# An antibody Fv against RNA polymerase subunit Rpo4

The starting design is an antibody Fv that sits across a mostly helical face of Rpo4, a subunit of DNA-directed RNA polymerase. No binder here has been made or tested; all structures and binding effects are predictions.

Target: MENQDVTEKRLTLPQVKNVLEAIGEENLDQFQRRTLDYVKKFSKLDAKVAEELLEKLEKEFDLEEAEAVQVVNCMPETVDELRVFLASGRKIVETAKLEAIIALLDDSRVVK

Starting design: VH: EVQLVESGGGLVKPGGSLRLSCAASGFTFSHYSMHWVRQTPEKRLEWVATIRPVNDKTYFPDSVKGRFTISRDNAKNSLYLQMNSLRAEDTAVYYCARPIGPPSSNPSYSRGVWGQGTTVTVSS VL: DIVMTQTPLSLSVTPGQPASISCKSSQRLQHSRGNNRLNWYLQKPGQSPQLLIYYASRRASGVPDRFSGSGSGTDFTLKISRVEAEDVGVYYCMQDLEYPYTFGGGTKVEIK

Modelled complex:
């Protein structure tokens, strides 16, 4: 199956939505259909926006892949919320860095 | 409007030193990585330094590592390049650059920004 | 270091005709998340370089849609569907996948 990468990579909710929609709803099995219903309901960002945020978080802010996915999936609004995803750490993350990450997310939020 | 303005270029003898400055405006400077890129007289573009947001991690190619230092003053919205032990092959126009920002409703964040450049000539 | 090779070195184009520029990298430019870290710049006469395309195929803000980028892995192409007088200059590809970031040698585009 061409899209087995979905199950083997750490994907954001918008990325999962995009992959499942590319397969086509009529071609989805029952599990895939339930997954699509879930991500449509809870995705906070467009898939392309999520991809760009993930790469900036990883390349410019040195987040690990798993951390970046959790951040983009949850889109925390405060430094305290963001710290929850980064508490795996062998490194102390400076408050100014966390503030810059929050600002990055704020710049990309979908207008409600 | 996002703007970057370089200064500090000039003529210097081999082995000399020069400090370039870049004044940034129109965006939250501390939240972006910043780069120095140079253009040689042969019009080749060469990346020469990067400094990451806030935490000041820095990166250099081997050609300038140990001779150049990049720094930032986030309170003054200023980026610096200290160039020591200059060589003839360091002769170039030096640009500061801000990378493209995150996806945003503000179009100024959805583009890369380069300054006008400042010329460094290293000659006997 | 990743070597970036551009062809052709120069290109003379009749106004209104298409143009195509190739950039080949010595290593794959695909980030672990799937995006290709390949950028295209245009330097117009007397100006600093300006970003046209990032992630191989995404247009930066304000770039006309006659510019398109394609390719993946090691082979990338910039196309201009109808060359205009304002498109004259030197085009550079650039990779920002890994340090040291490297540029192609440039392709000069001029009007016949």
């Amino acid at each position: 199956m061409e899209n087995q990468d979905v199950t083997e990579k750490r994907l954001t909710l918008p990325q999962v939505k995009n992959v499942l929609e590319a397969i086509g709803e009529e071609n989805l099995d029952q599990f895939q259909r339930r997954t699509l219903d879930y991500v449509k309901k809870f995705s906070k960002l467009d898939a392309k926006v999520a991809e760009e945020l993930l790469e900036k978080l990883e390349k410019e802010f040195d987040l690990e892949e798993a951390e970046a996915v959790q951040v983009v999936n949850c889109m925390p609004e405060t430094v305290d919320e963001l710290r929850v995803f980064l508490a795996s750490g062998r490194k102390i993350v400076e408050t100014a860095k966390l503030e810059a990450i929050i600002a990055l997310l704020d710049d990309s939020r979908v207008v409600k | 409007e996002v703007q970057l303005v370089e200064s500090g270029g000039g003529l210097v003898k081999p082995g000399g030193s020069l400090r370039l400055s870049c004044a940034a405006s129109g965006f939250t400077f501390s939240h972006y990585s910043m780069h120095w890129v140079r253009q040689t007289p042969e019009k080749r573009l060469e990346w020469v330094a990067t400094i990451r947001p806030v935490n000041d991690k820095t990166y250099f190619p081997d050609s300038v590592k140990g001779r150049f230092t990049i720094s930032r003053d986030n309170a003054k919205n200023s980026l610096y390049l200290q160039m020591n032990s200059l060589r003839a092959e360091d002769t170039a126009v030096y640009y500061c650059a801000r990378p493209i920002g995150p996806p945003s409703s503000n179009p100024s964040y959805s583009r890369g920004v380069w300054g006008q450049g400042t010329t460094v000539t290293v000659s006997s | 270091d990743i070597v970036m090779t551009q062809t052709p070195l120069s290109l003379s184009v009749t106004p209104g005709q298409p143009a195509s520029i190739s950039c080949k990298s010595s290593q794959r430019l695909q980030h672990s998340r799937g995006n290709n870290r390949l950028n295209w710049y245009l330097q117009k006469p007397g100006q600093s370089p300006q970003l046209l395309i990032y992630y191989a195929s995404r247009r930066a803000s304000g770039v006309p849609d006659r510019f398109s980028g394609s390719g993946s892995g090691t082979d990338f192409t910039l196309k201009i569907s109808r060359v205009e007088a304002e498109d004259v200059g030197v085009y550079y590809c650039m990779q920002d996948l890994e340090y040291p970031y490297t540029f192609g040698g440039g392709t000069k585009v001029e009007i016949k």

Binder residues carry H: for the heavy chain or L: for the light chain, and target residues have no prefix. Numbering is sequential along each chain and follows no antibody scheme.

The light chain faces an acidic stretch made of E51, E52, E55, E58 and E65, while its CDR-L3 backbone hydrogen-bonds to K59. On the heavy side, CDR-H2 lies against K59 through D62, and CDR-H3 reaches V49, E52, K56, L104 and D107. Each mutant is compared with the parent sequence, meaning the best design so far.

## The light-chain tyrosines and the heavy-chain edge

The first mutant combines H:S33A and L:Y54E. H:S33 in CDR-H1 only grazes E60, while the framework residue L:Y54 rests against E52 and hydrogen-bonds to it. With these edits, the modelled complex seems far more loosely bound, and no reliable pose emerges. Repulsion between the new glutamate and E52 is plausible, though the two edits' effects cannot be separated.

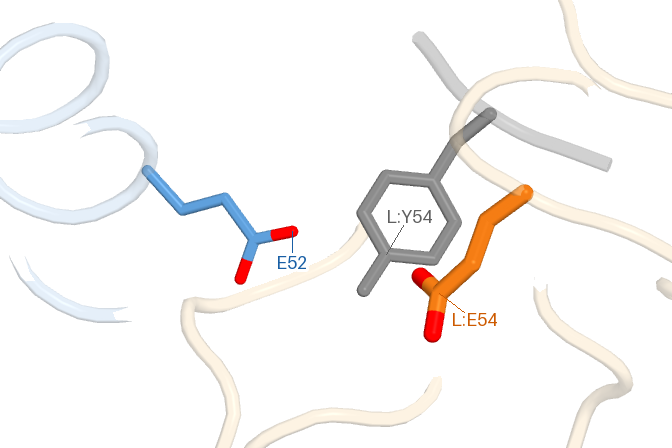
L:Y54E beside target E52, with the old side chain gray, the new one orange and target residues blue. Here and below, any dashes link polar atoms that lie close in one sampled model; the discussion ignores those that don't recur across predictions.

L:Y55E replaces the neighboring CDR-L2 tyrosine, which lies against E52 and E55. The predicted consequence for complex formation is a large loss. The new contacts are uncertain, but the edit presumably trades a broad packing surface for a negative charge among acids.

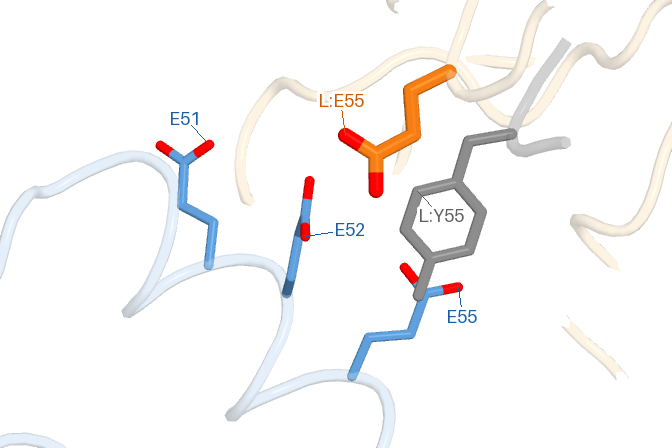
L:Y55E with target E51, E52 and E55.

H:N55H changes a CDR-H2 asparagine that has no lasting contact with the target. After this edit, the binder is predicted to bind much more loosely, with no dependable placement. Contacts do not explain this result; the asparagine may help shape its loop.

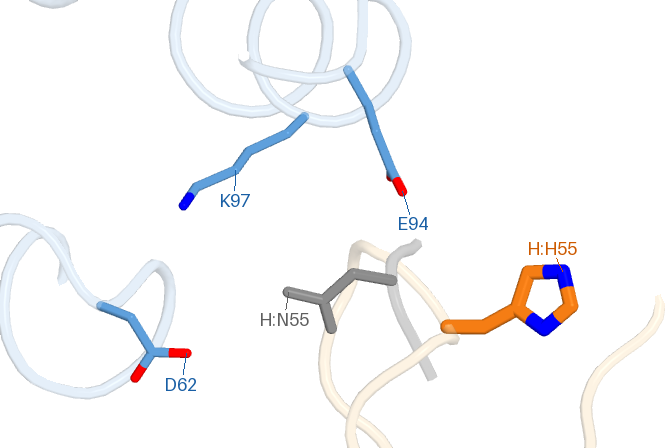
H:N55H with target D62, E94 and K97.

H:S33T adds a methyl group to the serine that brushes E60. The edit is expected to weaken the complex. The pose is unresolved, but since the hydroxyl survives, the branched side chain may simply fit less well.

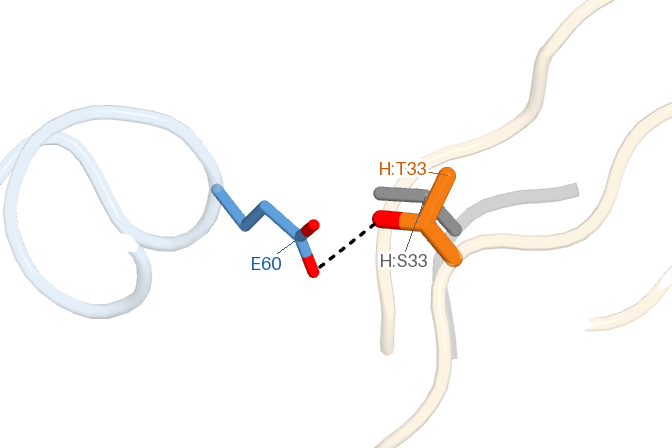
H:S33T with target E60.

## CDR-H3 and the light chain along the acidic helix

H:P103A and H:Y109L come together in CDR-H3, where the proline sits against V49 and E52 and the tyrosine just reaches D107. As a variant of the parent sequence, this mutant is a much weaker predicted binder, with no well-defined pose. Losing proline's packing and rigidity could matter, but neither edit is tested alone.

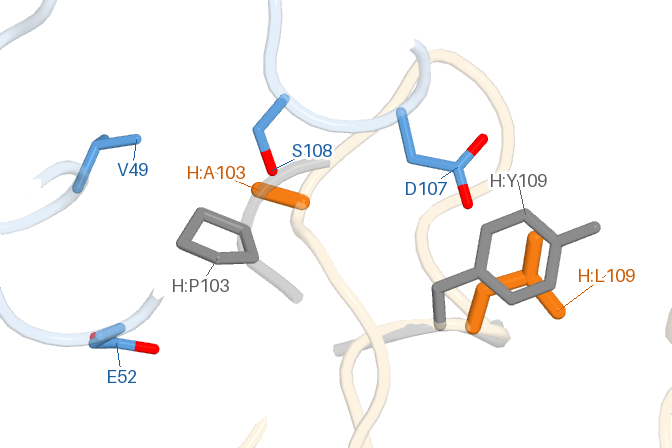
H:P103A and H:Y109L laid onto the parent's pose, with target V49, E52, D107 and S108.

The next mutant pairs H:G101E, at a CDR-H3 glycine skimming K56, with L:Y55N, at the tyrosine covering E52 and E55. Applied to the parent sequence, the pair is computed to disfavor binding. Its contacts cannot be assigned. Either the missing ring or the loss of glycine's backbone freedom could be responsible.

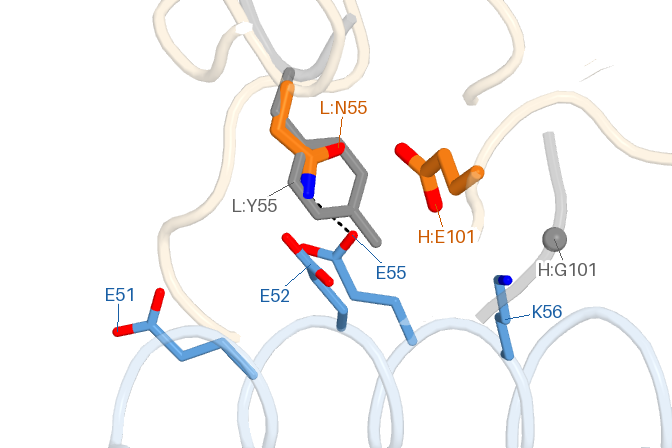
H:G101E and L:Y55N with target E51, E52, E55 and K56.

L:Y55V puts a small, branched hydrophobic group in place of that same ring over E52 and E55. With this edit, the modelled complex seems far more loosely bound, and its geometry is uncertain. Valine adds no charge, so repulsion cannot be the whole story here. Glutamate, asparagine and valine all lack tyrosine's broad ring, which is probably what this position needs.

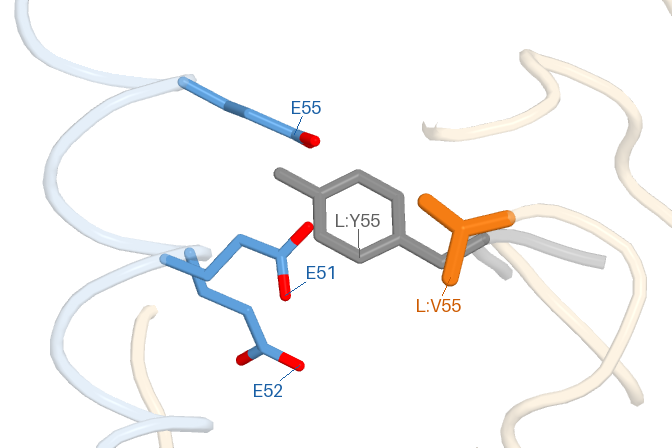
L:Y55V with target E51, E52 and E55.

L:Y54L replaces the tyrosine that both touches and hydrogen-bonds to E52. The computed consequence for complex formation is a large loss. No trustworthy pose is available, but leucine's side chain cannot donate a hydrogen bond, suggesting that hydrophobic bulk alone is insufficient.

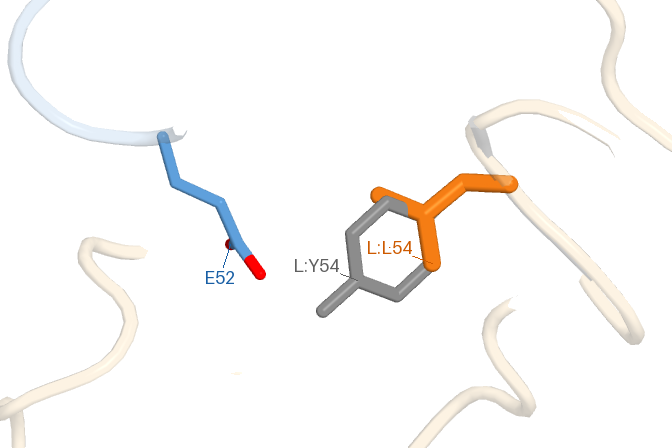
L:Y54L laid onto the parent's pose, with target E52.

## The CDR-L1 arginines

L:R33N shortens an arginine that forms salt bridges with E58 and E65 and leans on target L54 and E58. After this edit, the binder is predicted to bind far more loosely. Its placement is unclear, but a short, neutral amide likely cannot replace arginine's reach and charge.

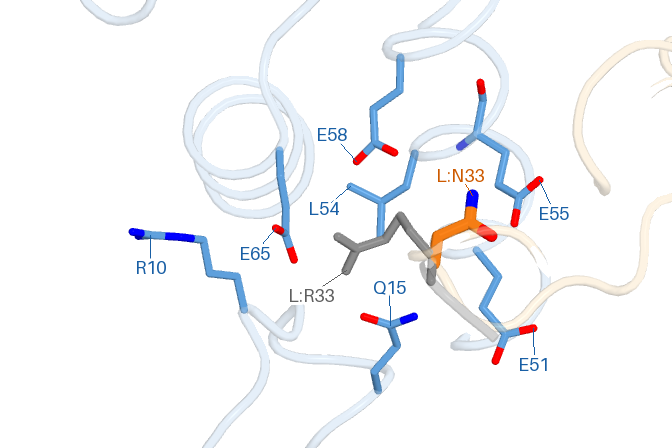
L:R33N laid onto the parent's pose, with target residues including L54, E58 and E65.

L:R37Y changes the arginine that pairs with E55 and lies alongside K59. The edit is expected to weaken the complex, and it yields no convincing pose. Tyrosine could offer packing but no salt bridge, which may account for the decline. None of the edits so far is carried forward.

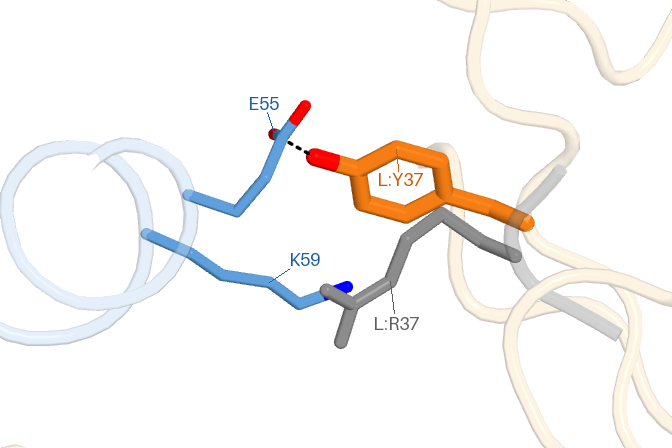
L:R37Y with target E55 and K59.

## The base of CDR-H3

H:P99E replaces a proline in marginal contact with E60. As a variant of the parent sequence, it is a much stronger predicted binder and becomes the new parent. The glutamate sits close to the like-charged E60, so its own contacts do not explain the gain. Elsewhere, L:Y101 gains a hydrogen bond to K59 and L:R58 settles against E52. Removing proline's backbone constraint may let the whole Fv seat better.

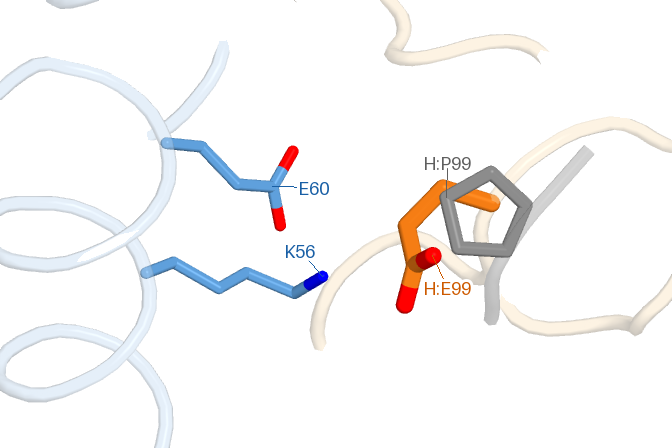
H:P99E with target K56 and E60.

H:I100R changes the next residue, an isoleucine that hydrogen-bonds to K56 through its backbone. Applied to the parent sequence, the edit is computed to favor binding, and it is kept. Arginine preserves the backbone bond and adds a salt bridge with E52. The likely benefit is a long, positive side chain that reaches the acidic surface.

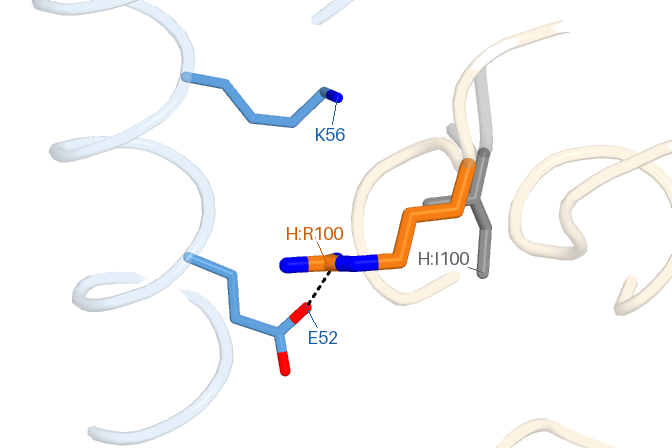
H:I100R with target E52 and K56.

## Further along CDR-H3, and CDR-L1

H:P102F and H:P103A replace adjacent prolines. In the current parent, H:P102 nestles against target L53, K56 and L104, while H:P103 touches V49 and E52 and makes a backbone hydrogen bond to S108. With both edits, the modelled complex seems about as tightly bound, so the parent stays.

The phenylalanine keeps its predecessor's partners and extends to V49, E52, D107 and S108, but the alanine makes no stable contact. H:S104 also loses its hydrogen bond to the D107 backbone, and L:Y54 loses its hold on E52. Gains and losses appear to cancel.

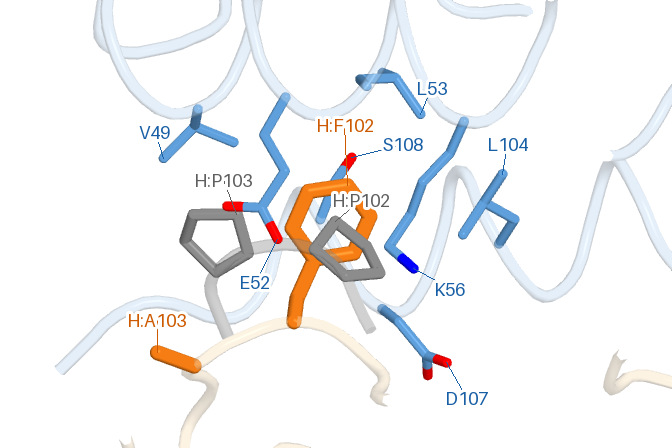
H:P102F and H:P103A with target V49, E52, L53, K56, L104, D107 and S108.

H:Y109L is next paired with L:H31S. In the parent, H:Y109 now rests on D107, while L:H31 in CDR-L1 lies against E55 and hydrogen-bonds to it. The predicted consequence for complex formation is a gain, and both edits are kept.

Serine retains the E55 hydrogen bond, and leucine only grazes D107. L:R33 gains a salt bridge with E51 while giving up its packing against E58, and L:Y55 loses a hydrogen bond to E55. H:R52 loses its salt bridge with D62 and comes against the like-charged K59. The smaller serine may give L:R33 room to shift, but the contact changes are mixed and neither edit can take sole credit. H:Y109L also appeared in a much weaker predicted binder, so its partner edit or the parent sequence seems to matter.

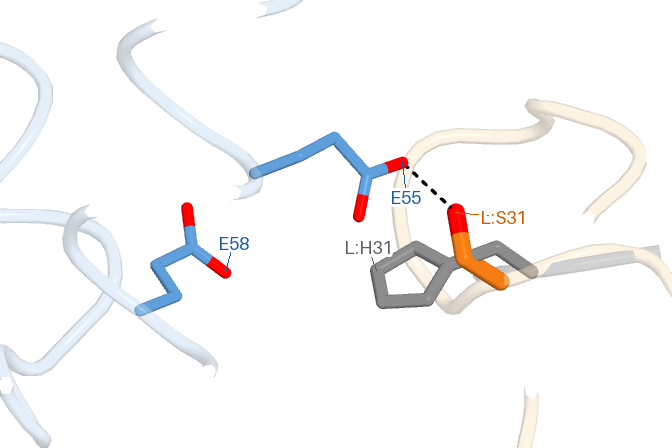
L:H31S with target E55 and E58.

## The interface as a whole

The best design carries H:P99E, H:I100R, H:Y109L and L:H31S. It is predicted to bind far better than the start, with a confidently modelled interface.

Final design: VH: EVQLVESGGGLVKPGGSLRLSCAASGFTFSHYSMHWVRQTPEKRLEWVATIRPVNDKTYFPDSVKGRFTISRDNAKNSLYLQMNSLRAEDTAVYYCARERGPPSSNPSLSRGVWGQGTTVTVSS VL: DIVMTQTPLSLSVTPGQPASISCKSSQRLQSSRGNNRLNWYLQKPGQSPQLLIYYASRRASGVPDRFSGSGSGTDFTLKISRVEAEDVGVYYCMQDLEYPYTFGGGTKVEIK

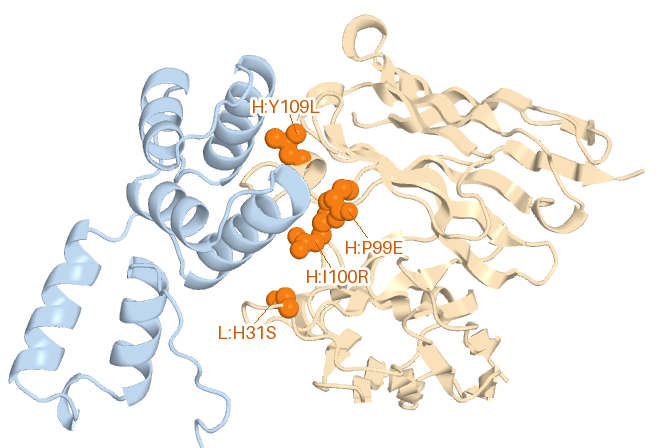
The final complex, with the target pale blue, the binder pale orange and side chains that differ from the start as orange spheres.

The predictions favor long, positive side chains facing Rpo4's glutamates: L:R33 toward E51, E58 and E65, L:R37 toward E55, and H:R100 toward E52. They also favor tyrosines at L:54 and L:55, which cover E52 and E55, with L:Y54 donating a hydrogen bond. At L:31, a small hydrogen-bonding residue appears sufficient.

In the heavy chain, glutamate is strongly preferred over proline at H:99, possibly for reasons of loop shape. H:P102 and H:P103 supply compact nonpolar packing, and a phenylalanine and alanine pair brings no net predicted benefit.

The models argue against placing acids or aliphatic residues at the two light-chain tyrosines, and against neutralizing the CDR-L1 arginines. They also favor keeping the small, polar H:S33 and H:N55, since a residue with little direct contact is not necessarily free to change.